The target is a zinc D-Ala-D-Ala carboxypeptidase, or possibly one domain of it. Its site consists of two helical stretches and adjoining loop residues, where hydrophobic side chains lie among lysines and glutamates.

Target sequence: MPSQTAHFKAAEWRCKCSRCNKQVAHKMLPKVMEAVEAIRVKAGRPLVLNSAYRCARHPEEAKKAKPGQHNAGTAVDIRVSGGAERLEIIKLGLEFGATGIGVANGFVHLDWRSDTPVAFVY

Starting antibody Fv: VH: EVQLVQSGAEVKKPGESLKISCQAFGYIFDFYSLEWIRQMPGQGLEWIGLIKLYLSTINYNENFKGQATLSADKSSSTAYLQWSSLKASDTAMYFCARRPFLFLPSDDGVYWGQGTMVTVSS VL: DVVMTQTPLSLPVTPGEPASISCTSGQSLSFAVGGAYLHWYLQKPGQSPKLLIYKASNRESGVPDRFSGSGSGTDFTLKISRVEAEDVGVYFCSQDLYIPTTFGQGTKLEIK

Modelled complex:
């Protein structure tokens, strides 16, 4: 399991909850990390991961009856500013196989879910 | 019909500056990227840079940073390449090209301008 | 910069015969999803380059099916099954995954 990629250090993949505080090894799937790296390379600019792996104790995960995509190691939230960046990240997500797309004002959620593909809004 | 129409041939002396234009027709200019490529006589292609009009961002080939400046006027759907302090070795055909907005190539193919010949001689 | 190396640089061909051009890149241009970011252009005499093949193997609209591309990773090939007189020109491979975009040196195809 790789700890990082060429453009994203290990801490950027790790859970940011108060217990993990980016210090605990993540469980991101290697193929998902590879896809996110490809998105960054093709974008040709630095990207910020607002979130990647979330442990089971992460406040958002603890509410769920079963593991969410971030806990499965199959999701990232990429920071965006404005509609043009948002659209570019959605386009690149689709290009590199994302099957779940969540749209928020300040980020795009991309996931590589195995069930029915979906786009949603927060 | 998508077209990129470039300004006419120019004859320059060493030390002079250059500004050539690329006017876009048949598509929504602001949604795309335009790139500039040059070809010295009898030689291959060199990429100069790319302007992403939807993000107002620019990537330059590092070899031409400080010499080349890319810009655009969205109101006239025109992109510009400026070159400071020309040398005889800058004699080349200069092309603009539009990249696809979407990954799929249907109505979004790659289009090149007709080229602008720039001759730099004393 | 990602170096793109084409062979041969000169390709004289008898009409009706096949032709093959090789392109190698200094870095892998492939991902498991999304294909390879290797493209082929033809520049006919006096013209702008025109896209023939995008992402290694996909023919651009209007390109005859005698043109085909293949390859992955760092090794790519353009094939013309039966060369015609209008195929004369310079063929370039290009990668646009990494900045700066880079091109091969060109392969001049001529009728002998």
């Amino acid at each position: 399991m790789p700890s990082q990629t060429a453009h994203f250090k290990a801490a950027e993949w790790r859970c940011k909850c108060s217990r993990c505080n980016k210090q605990v090894a993540h469980k991101m799937l290697p193929k998902v990390m590879e896809a996110v790296e490809a998105i960054r390379v093709k974008a040709g600019r630095p990207l910020v991961l607002n979130s990647a792996y979330r442990c089971a104790r992460h406040p958002e995960e603890a509410k769920k009856a079963k593991p969410g995509q971030h806990n499965a190691g199959t999701a990232v939230d990429i920071r965006v500013s404005g509609g043009a960046e948002r659209l570019e990240i959605i386009k690149l997500g689709l290009e590199f196989g994302a099957t779940g797309i969540g749209v928020a004002n300040g980020f795009v959620h991309l996931d590589w879910r195995s069930d029915t593909p979906v786009a949603f809004v927060y | 019909e998508v077209q990129l129409v470039q300004s006419g041939a120019e004859v320059k002396k060493p030390g002079e500056s250059l500004k050539i234009s690329c006017q876009a027709f048949g598509y929504i200019f602001d949604f795309y990227s335009l790139e500039w490529i040059r070809q010295m006589p009898g030689q291959g292609l060199e990429w100069i840079g790319l302007i992403k009009l939807y993000l107002s961002t620019i990537n330059y080939n590092e070899n031409f940073k400080g010499q080349a400046t890319l810009s655009a006027d969205k109101s006239s759907s025109t992109a510009y390449l400026q070159w400071s302090s020309l040398k005889a070795s800058d004699t080349a055909m200069y092309f603009c090209a539009r990249r696809p907005f979407l990954f799929l190539p249907s109505d979004d193919g790659v289009y090149w301008g007709q080229g602008t010949m720039v001759t730099v001689s004393s | 910069d990602v170096v793109m190396t084409q062979t041969p640089l000169s390709l004289p061909v008898t009409p009706g015969e096949p032709a093959s051009i090789s392109c190698t890149s200094g870095q892998s241009l492939s991902f498991a999803v999304g294909g390879a970011y290797l493209h082929w252009y033809l520049q006919k005499p006096g013209q702008s380059p025109k896209l023939l093949i995008y992402k290694a193997s996909n023919r651009e609209s209007g390109v005859p099916d005698r043109f085909s591309g293949s390859g992955s990773g760092t090794d790519f090939t353009l094939k013309i099954s039966r060369v015609e007189a209008e195929d004369v020109g310079v063929y370039f491979c290009s990668q646009d995954l990494y900045i700066p975009t880079t091109f091969g040196q060109g392969t001049k195809l001529e009728i002998k």

Antibody residues are marked HC (heavy chain) or LC (light chain) and numbered sequentially along each chain; unmarked residues are the target's. All structures and binding changes are computed rather than measured, and may be mistaken.

## Trial 1: HC F101I + LC L97G

In the starting design, HC F101 in CDR-H3 grazes K91, and LC L97 in CDR-L3 rests on V41. With isoleucine and glycine in their places, computed binding goes down sharply. No reliable pose emerges. Glycine may cost packing and loosen the loop, but neither edit is isolated.

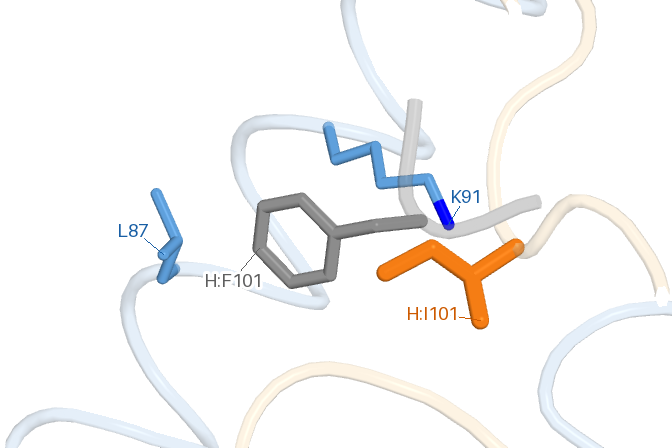
HC F101I near L87 and K91, overlaid on the earlier pose, with the old side chain gray, the new one orange and target residues blue. Throughout, dashed lines are the polar contacts of just the one model drawn; a bond that most other predictions lack is treated as absent in the text.

## Trial 2: HC Y54F + HC F103V

HC Y54 in CDR-H2 lies against E88 and hydrogen-bonds to it, while HC F103 only brushes K91. Changing them to phenylalanine and valine sends computed binding far down. The antibody cannot be placed with confidence. Loss of the tyrosine hydroxyl is a plausible cause, though the valine may contribute.

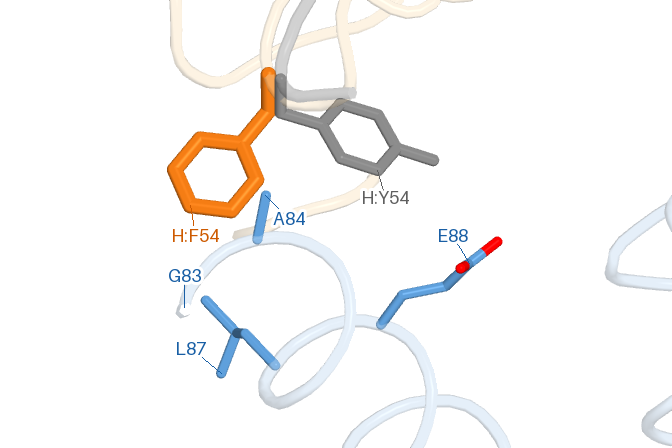
HC Y54F with G83, A84, L87 and E88.

## Trial 3: HC F101L + LC G34A

Leucine replaces HC F101 beside K91, and alanine replaces LC G34, a CDR-L1 residue that scarcely reaches E95 and F96. Computed binding goes up, and this becomes the working design. HC L101 still only grazes K91, whereas LC A34 now packs against E95 and F96. The added methyl may fill a small gap, although either edit could be responsible.

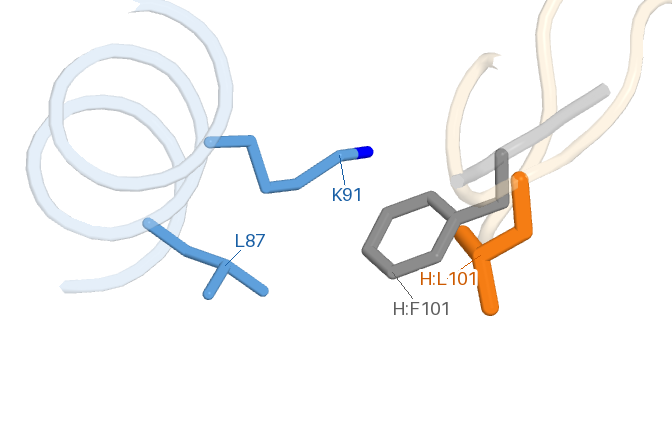
HC F101L beside L87 and K91.

## Trial 4: HC F31S

HC F31 in CDR-H1, which has no lasting target contact, becomes serine. Computed binding stays about level, and the edit is not kept. Serine makes no steady contact either, suggesting that the position lies outside the interface.

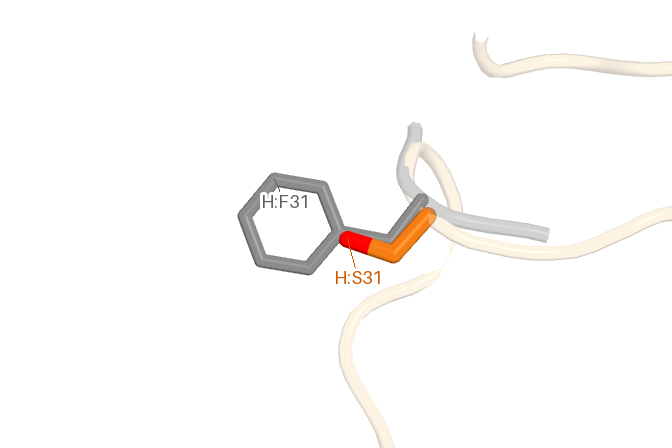
HC F31S, with no target residue close enough to draw.

## Trial 5: HC K52I

HC K52 in CDR-H2 forms a salt bridge with E88 and a hydrogen bond to the A43 backbone, close to the like-charged R45. Isoleucine here takes computed binding down steeply. The antibody adopts another pose, with HC I52 against E34. The lysine's polar bonds probably fix the orientation and outweigh any repulsion from R45.

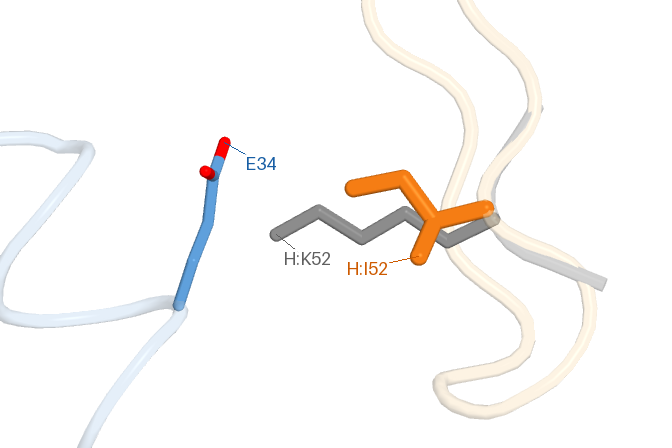
HC K52I near E34, with the old binder overlaid on the new pose.

## Trial 6: LC F31M

Methionine replaces LC F31, whose ring in CDR-L1 lies against A38 and F96. Computed binding goes down. LC M31 touches E37 and A38 but not F96; LC A32 gains contact with A35, and LC V33 leaves G97. A flexible chain seems to fit this hydrophobic patch less well than a flat ring.

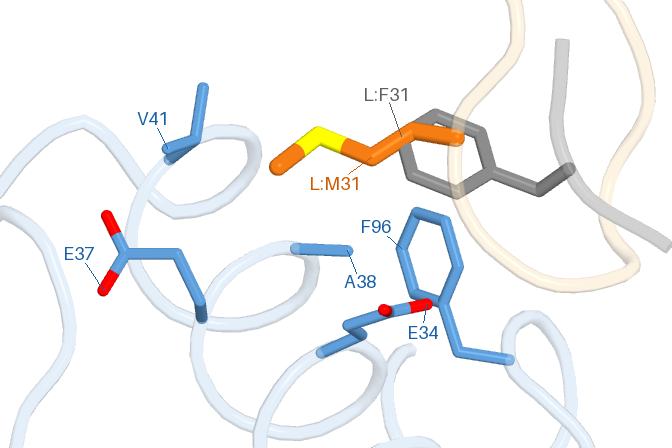
LC F31M among E34, E37, A38, V41 and F96.

## Trial 7: LC Y37N + LC L97I

LC Y37 in CDR-L1 packs against K42, E95 and F96 and hydrogen-bonds to E95, while LC L97 touches V41. Asparagine and isoleucine together bring a large fall in computed binding. LC I97 reaches A38, V41, K42 and F96, but LC N37 retains only F96. Also lost are the packing of LC V33 on G97 and LC A34 on E95, and the backbone hydrogen bond between LC D96 and K42. The missing tyrosine is the likelier cause, though it is not tested alone.

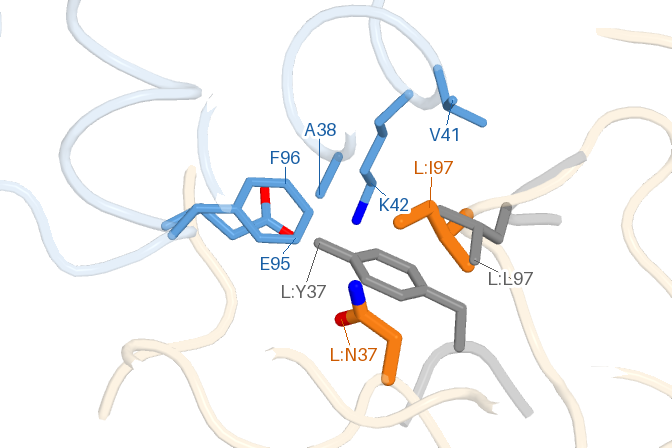
LC Y37N + LC L97I with A38, V41, K42, E95 and F96.

## Trial 8: HC K52G

Glycine removes the HC K52 side chain that links A43 and E88. Computed binding drops a long way, and no dependable pose is found. Since isoleucine is also a poor substitute, the charged amine appears to matter more than bulk.

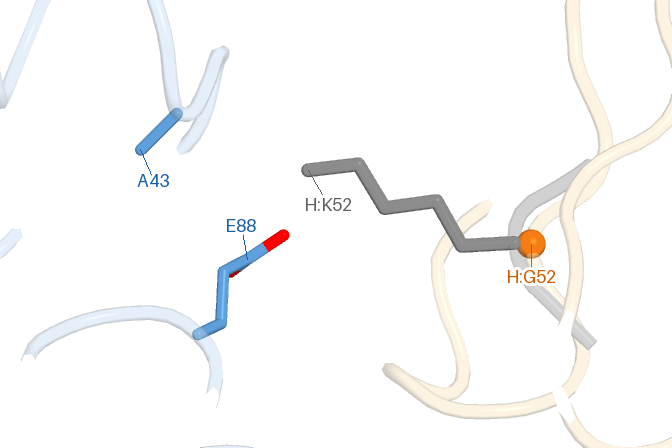
HC K52G near A43 and E88, overlaid on the earlier pose.

## Trial 9: LC A34W

LC A34, tucked against E95 and F96, becomes tryptophan. Computed binding goes down heavily. The pose is too uncertain to assign contacts, but a space that suits a methyl group probably cannot hold an indole.

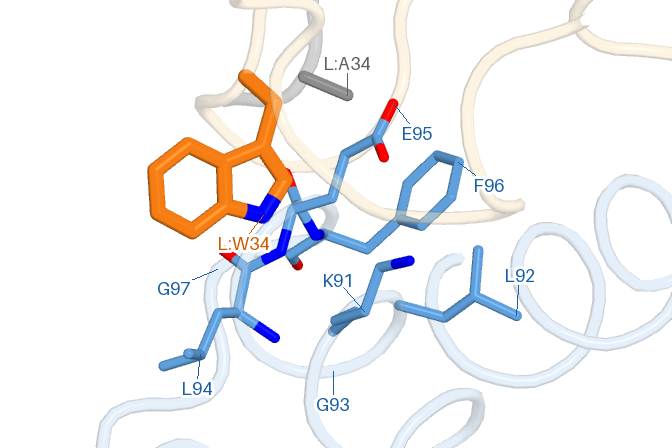
LC A34W beside target residues K91 to G97, overlaid on the earlier pose.

## Trial 10: HC Y54N

Asparagine replaces HC Y54, which packs and hydrogen-bonds with E88. The result is a steep drop in computed binding. HC N54 touches only A84, and HC K52 is no longer near R45. Asparagine is presumably too short; together with trial 2, this suggests a need for both reach and a hydrogen-bond donor.

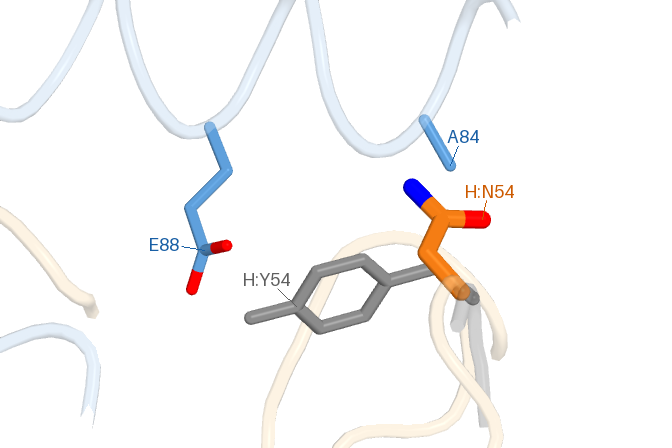
HC Y54N with A84 and E88.

## Trial 11: LC L97F

LC L97, in contact with V41 alone, becomes phenylalanine. Computed binding rises, and the edit joins the working design. The ring spans A38, V41, K42 and F96, although LC Y37 stops packing against E95. Broader hydrophobic coverage likely explains the gain. Isoleucine reaches the same residues in trial 7, where the accompanying edit may mask a benefit.

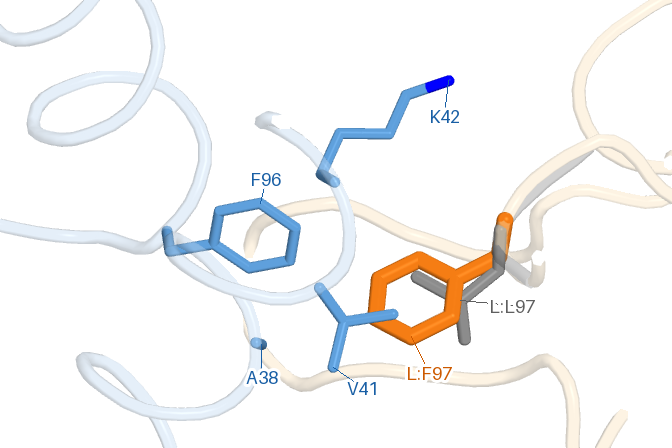
LC L97F with A38, V41, K42 and F96.

## Trial 12: HC P105S

Serine replaces HC P105, a CDR-H3 residue without a stable target contact. Computed binding is essentially unchanged, and proline stays. The serine does not engage the target either, and the loop apparently tolerates the added freedom.

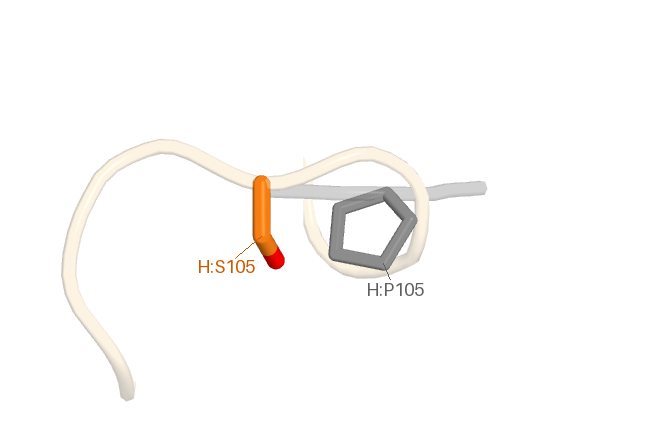
HC P105S, with the old binder overlaid on the new pose and no target residue within drawing range.

## Trial 13: HC L102E + LC F31Y

HC L102 in CDR-H3 leans on K91, and LC F31 on A38 and F96. When they become glutamate and tyrosine, computed binding goes down. HC E102 hardly meets K91 despite its opposite charge, and LC Y31 keeps only F96. HC F103 gains L87, but HC Y54 loses its hold on E88 and HC K52 parts from R45. Added polarity at either position may unsettle the packing.

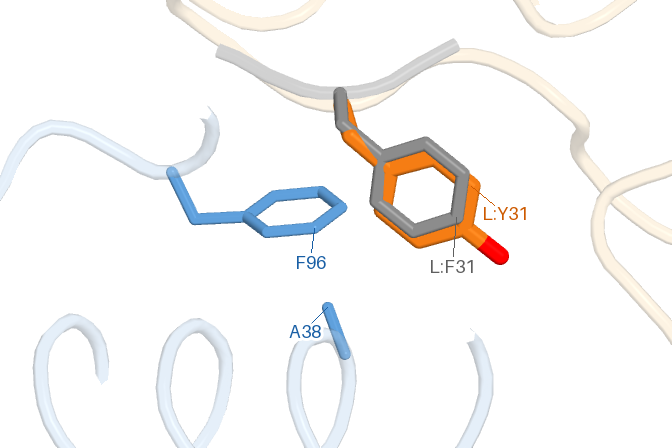
LC F31Y beside A38 and F96.

## Trial 14: LC F31M

Methionine again replaces the ring on A38 and F96, now with LC F97 present. Computed binding falls. This time LC M31 keeps F96 and loses A38, while HC Y54 no longer packs against E88, nor LC V33 against G97. In both backgrounds methionine fails to bridge A38 and F96, which may be the phenylalanine's main contribution.

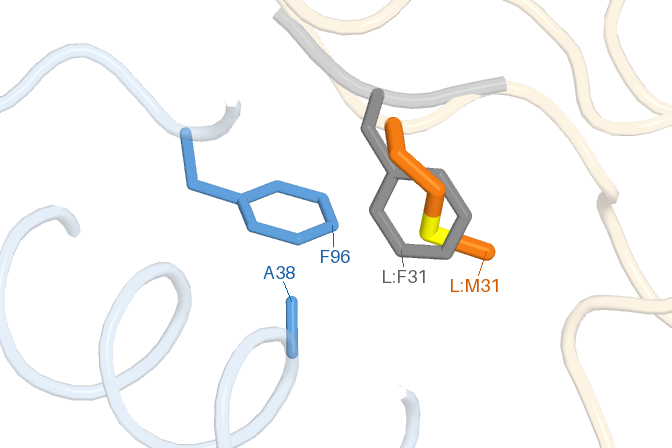
LC F31M beside A38 and F96.

## Trial 15: HC S33I

HC S33 in CDR-H1, with no persistent target contact, becomes isoleucine. Computed binding goes up, and the working design takes the edit. HC I33 makes no steady contact itself, but HC L101 now packs against K42 and E88 and forms a backbone hydrogen bond with K42. The effect seems indirect, perhaps through bracing CDR-H3.

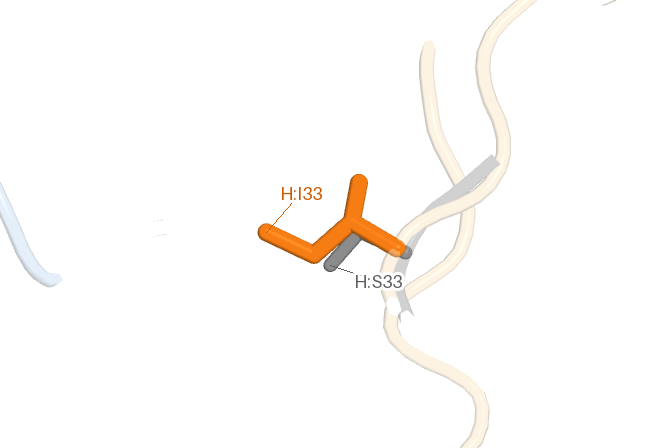
HC S33I, with no target residue near enough to show.

## Trial 16: HC I33D

Aspartate replaces HC I33, which does not steadily touch the target. Computed binding goes down, so isoleucine is retained. HC D33 also lacks direct contacts, yet HC Y54 loses its hydrogen bond and packing with E88, HC L55 comes against E88, and HC K52 moves away from R45. A charge here may disturb the neighbouring loops.

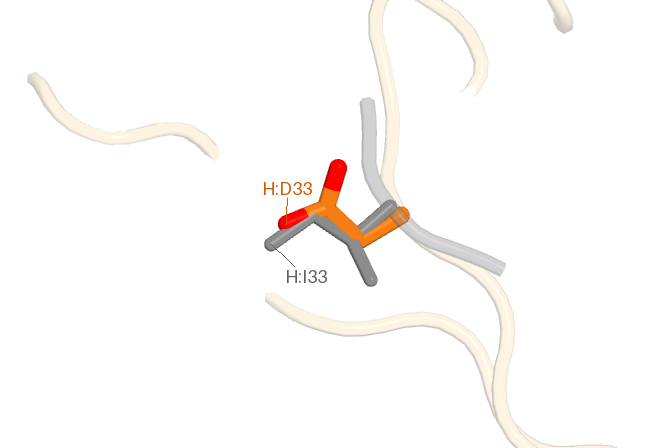
HC I33D, with no target residue within drawing range.

## The final design

The best design carries HC S33I + HC F101L + LC G34A + LC L97F. Its computed binding is far above that of the start, and its interface is predicted with confidence.

Final sequence: VH: EVQLVQSGAEVKKPGESLKISCQAFGYIFDFYILEWIRQMPGQGLEWIGLIKLYLSTINYNENFKGQATLSADKSSSTAYLQWSSLKASDTAMYFCARRPLLFLPSDDGVYWGQGTMVTVSS VL: DVVMTQTPLSLPVTPGEPASISCTSGQSLSFAVAGAYLHWYLQKPGQSPKLLIYKASNRESGVPDRFSGSGSGTDFTLKISRVEAEDVGVYFCSQDFYIPTTFGQGTKLEIK

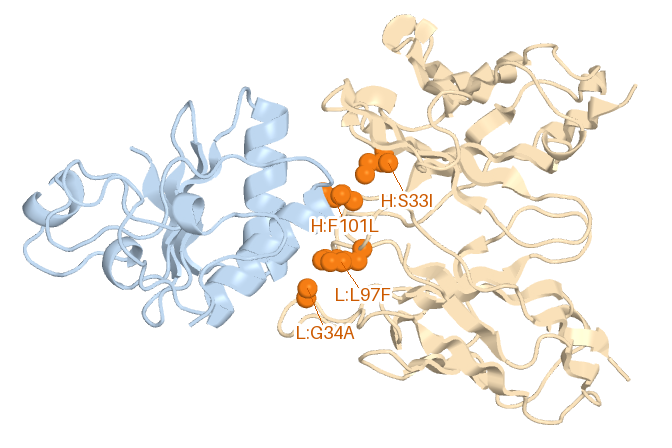
The final complex, with the target pale blue, the binder pale orange and side chains that differ from the start as orange spheres.

## What the target wants

The predictions favor polar partners for the target's charged residues. E88 takes a lysine at HC 52, which also bonds to the A43 backbone, and a tyrosine at HC 54. E95 pairs with LC Y37 and LC K55, and K42 with LC D96, though none of these light-chain residues is tested alone.

On the patch formed by A38, V41 and F96, the predictions favor phenylalanine at LC 31 and LC 97, with a small residue such as alanine at LC 34. In CDR-H3, leucines at HC 101 and HC 102 cover K42 and L92, apparently helped by a hydrophobic residue at HC 33.

The edits to avoid are those that strip the polar groups facing E88, trade the LC F31 ring for a flexible chain, crowd LC 34 or put a negative charge at HC 33.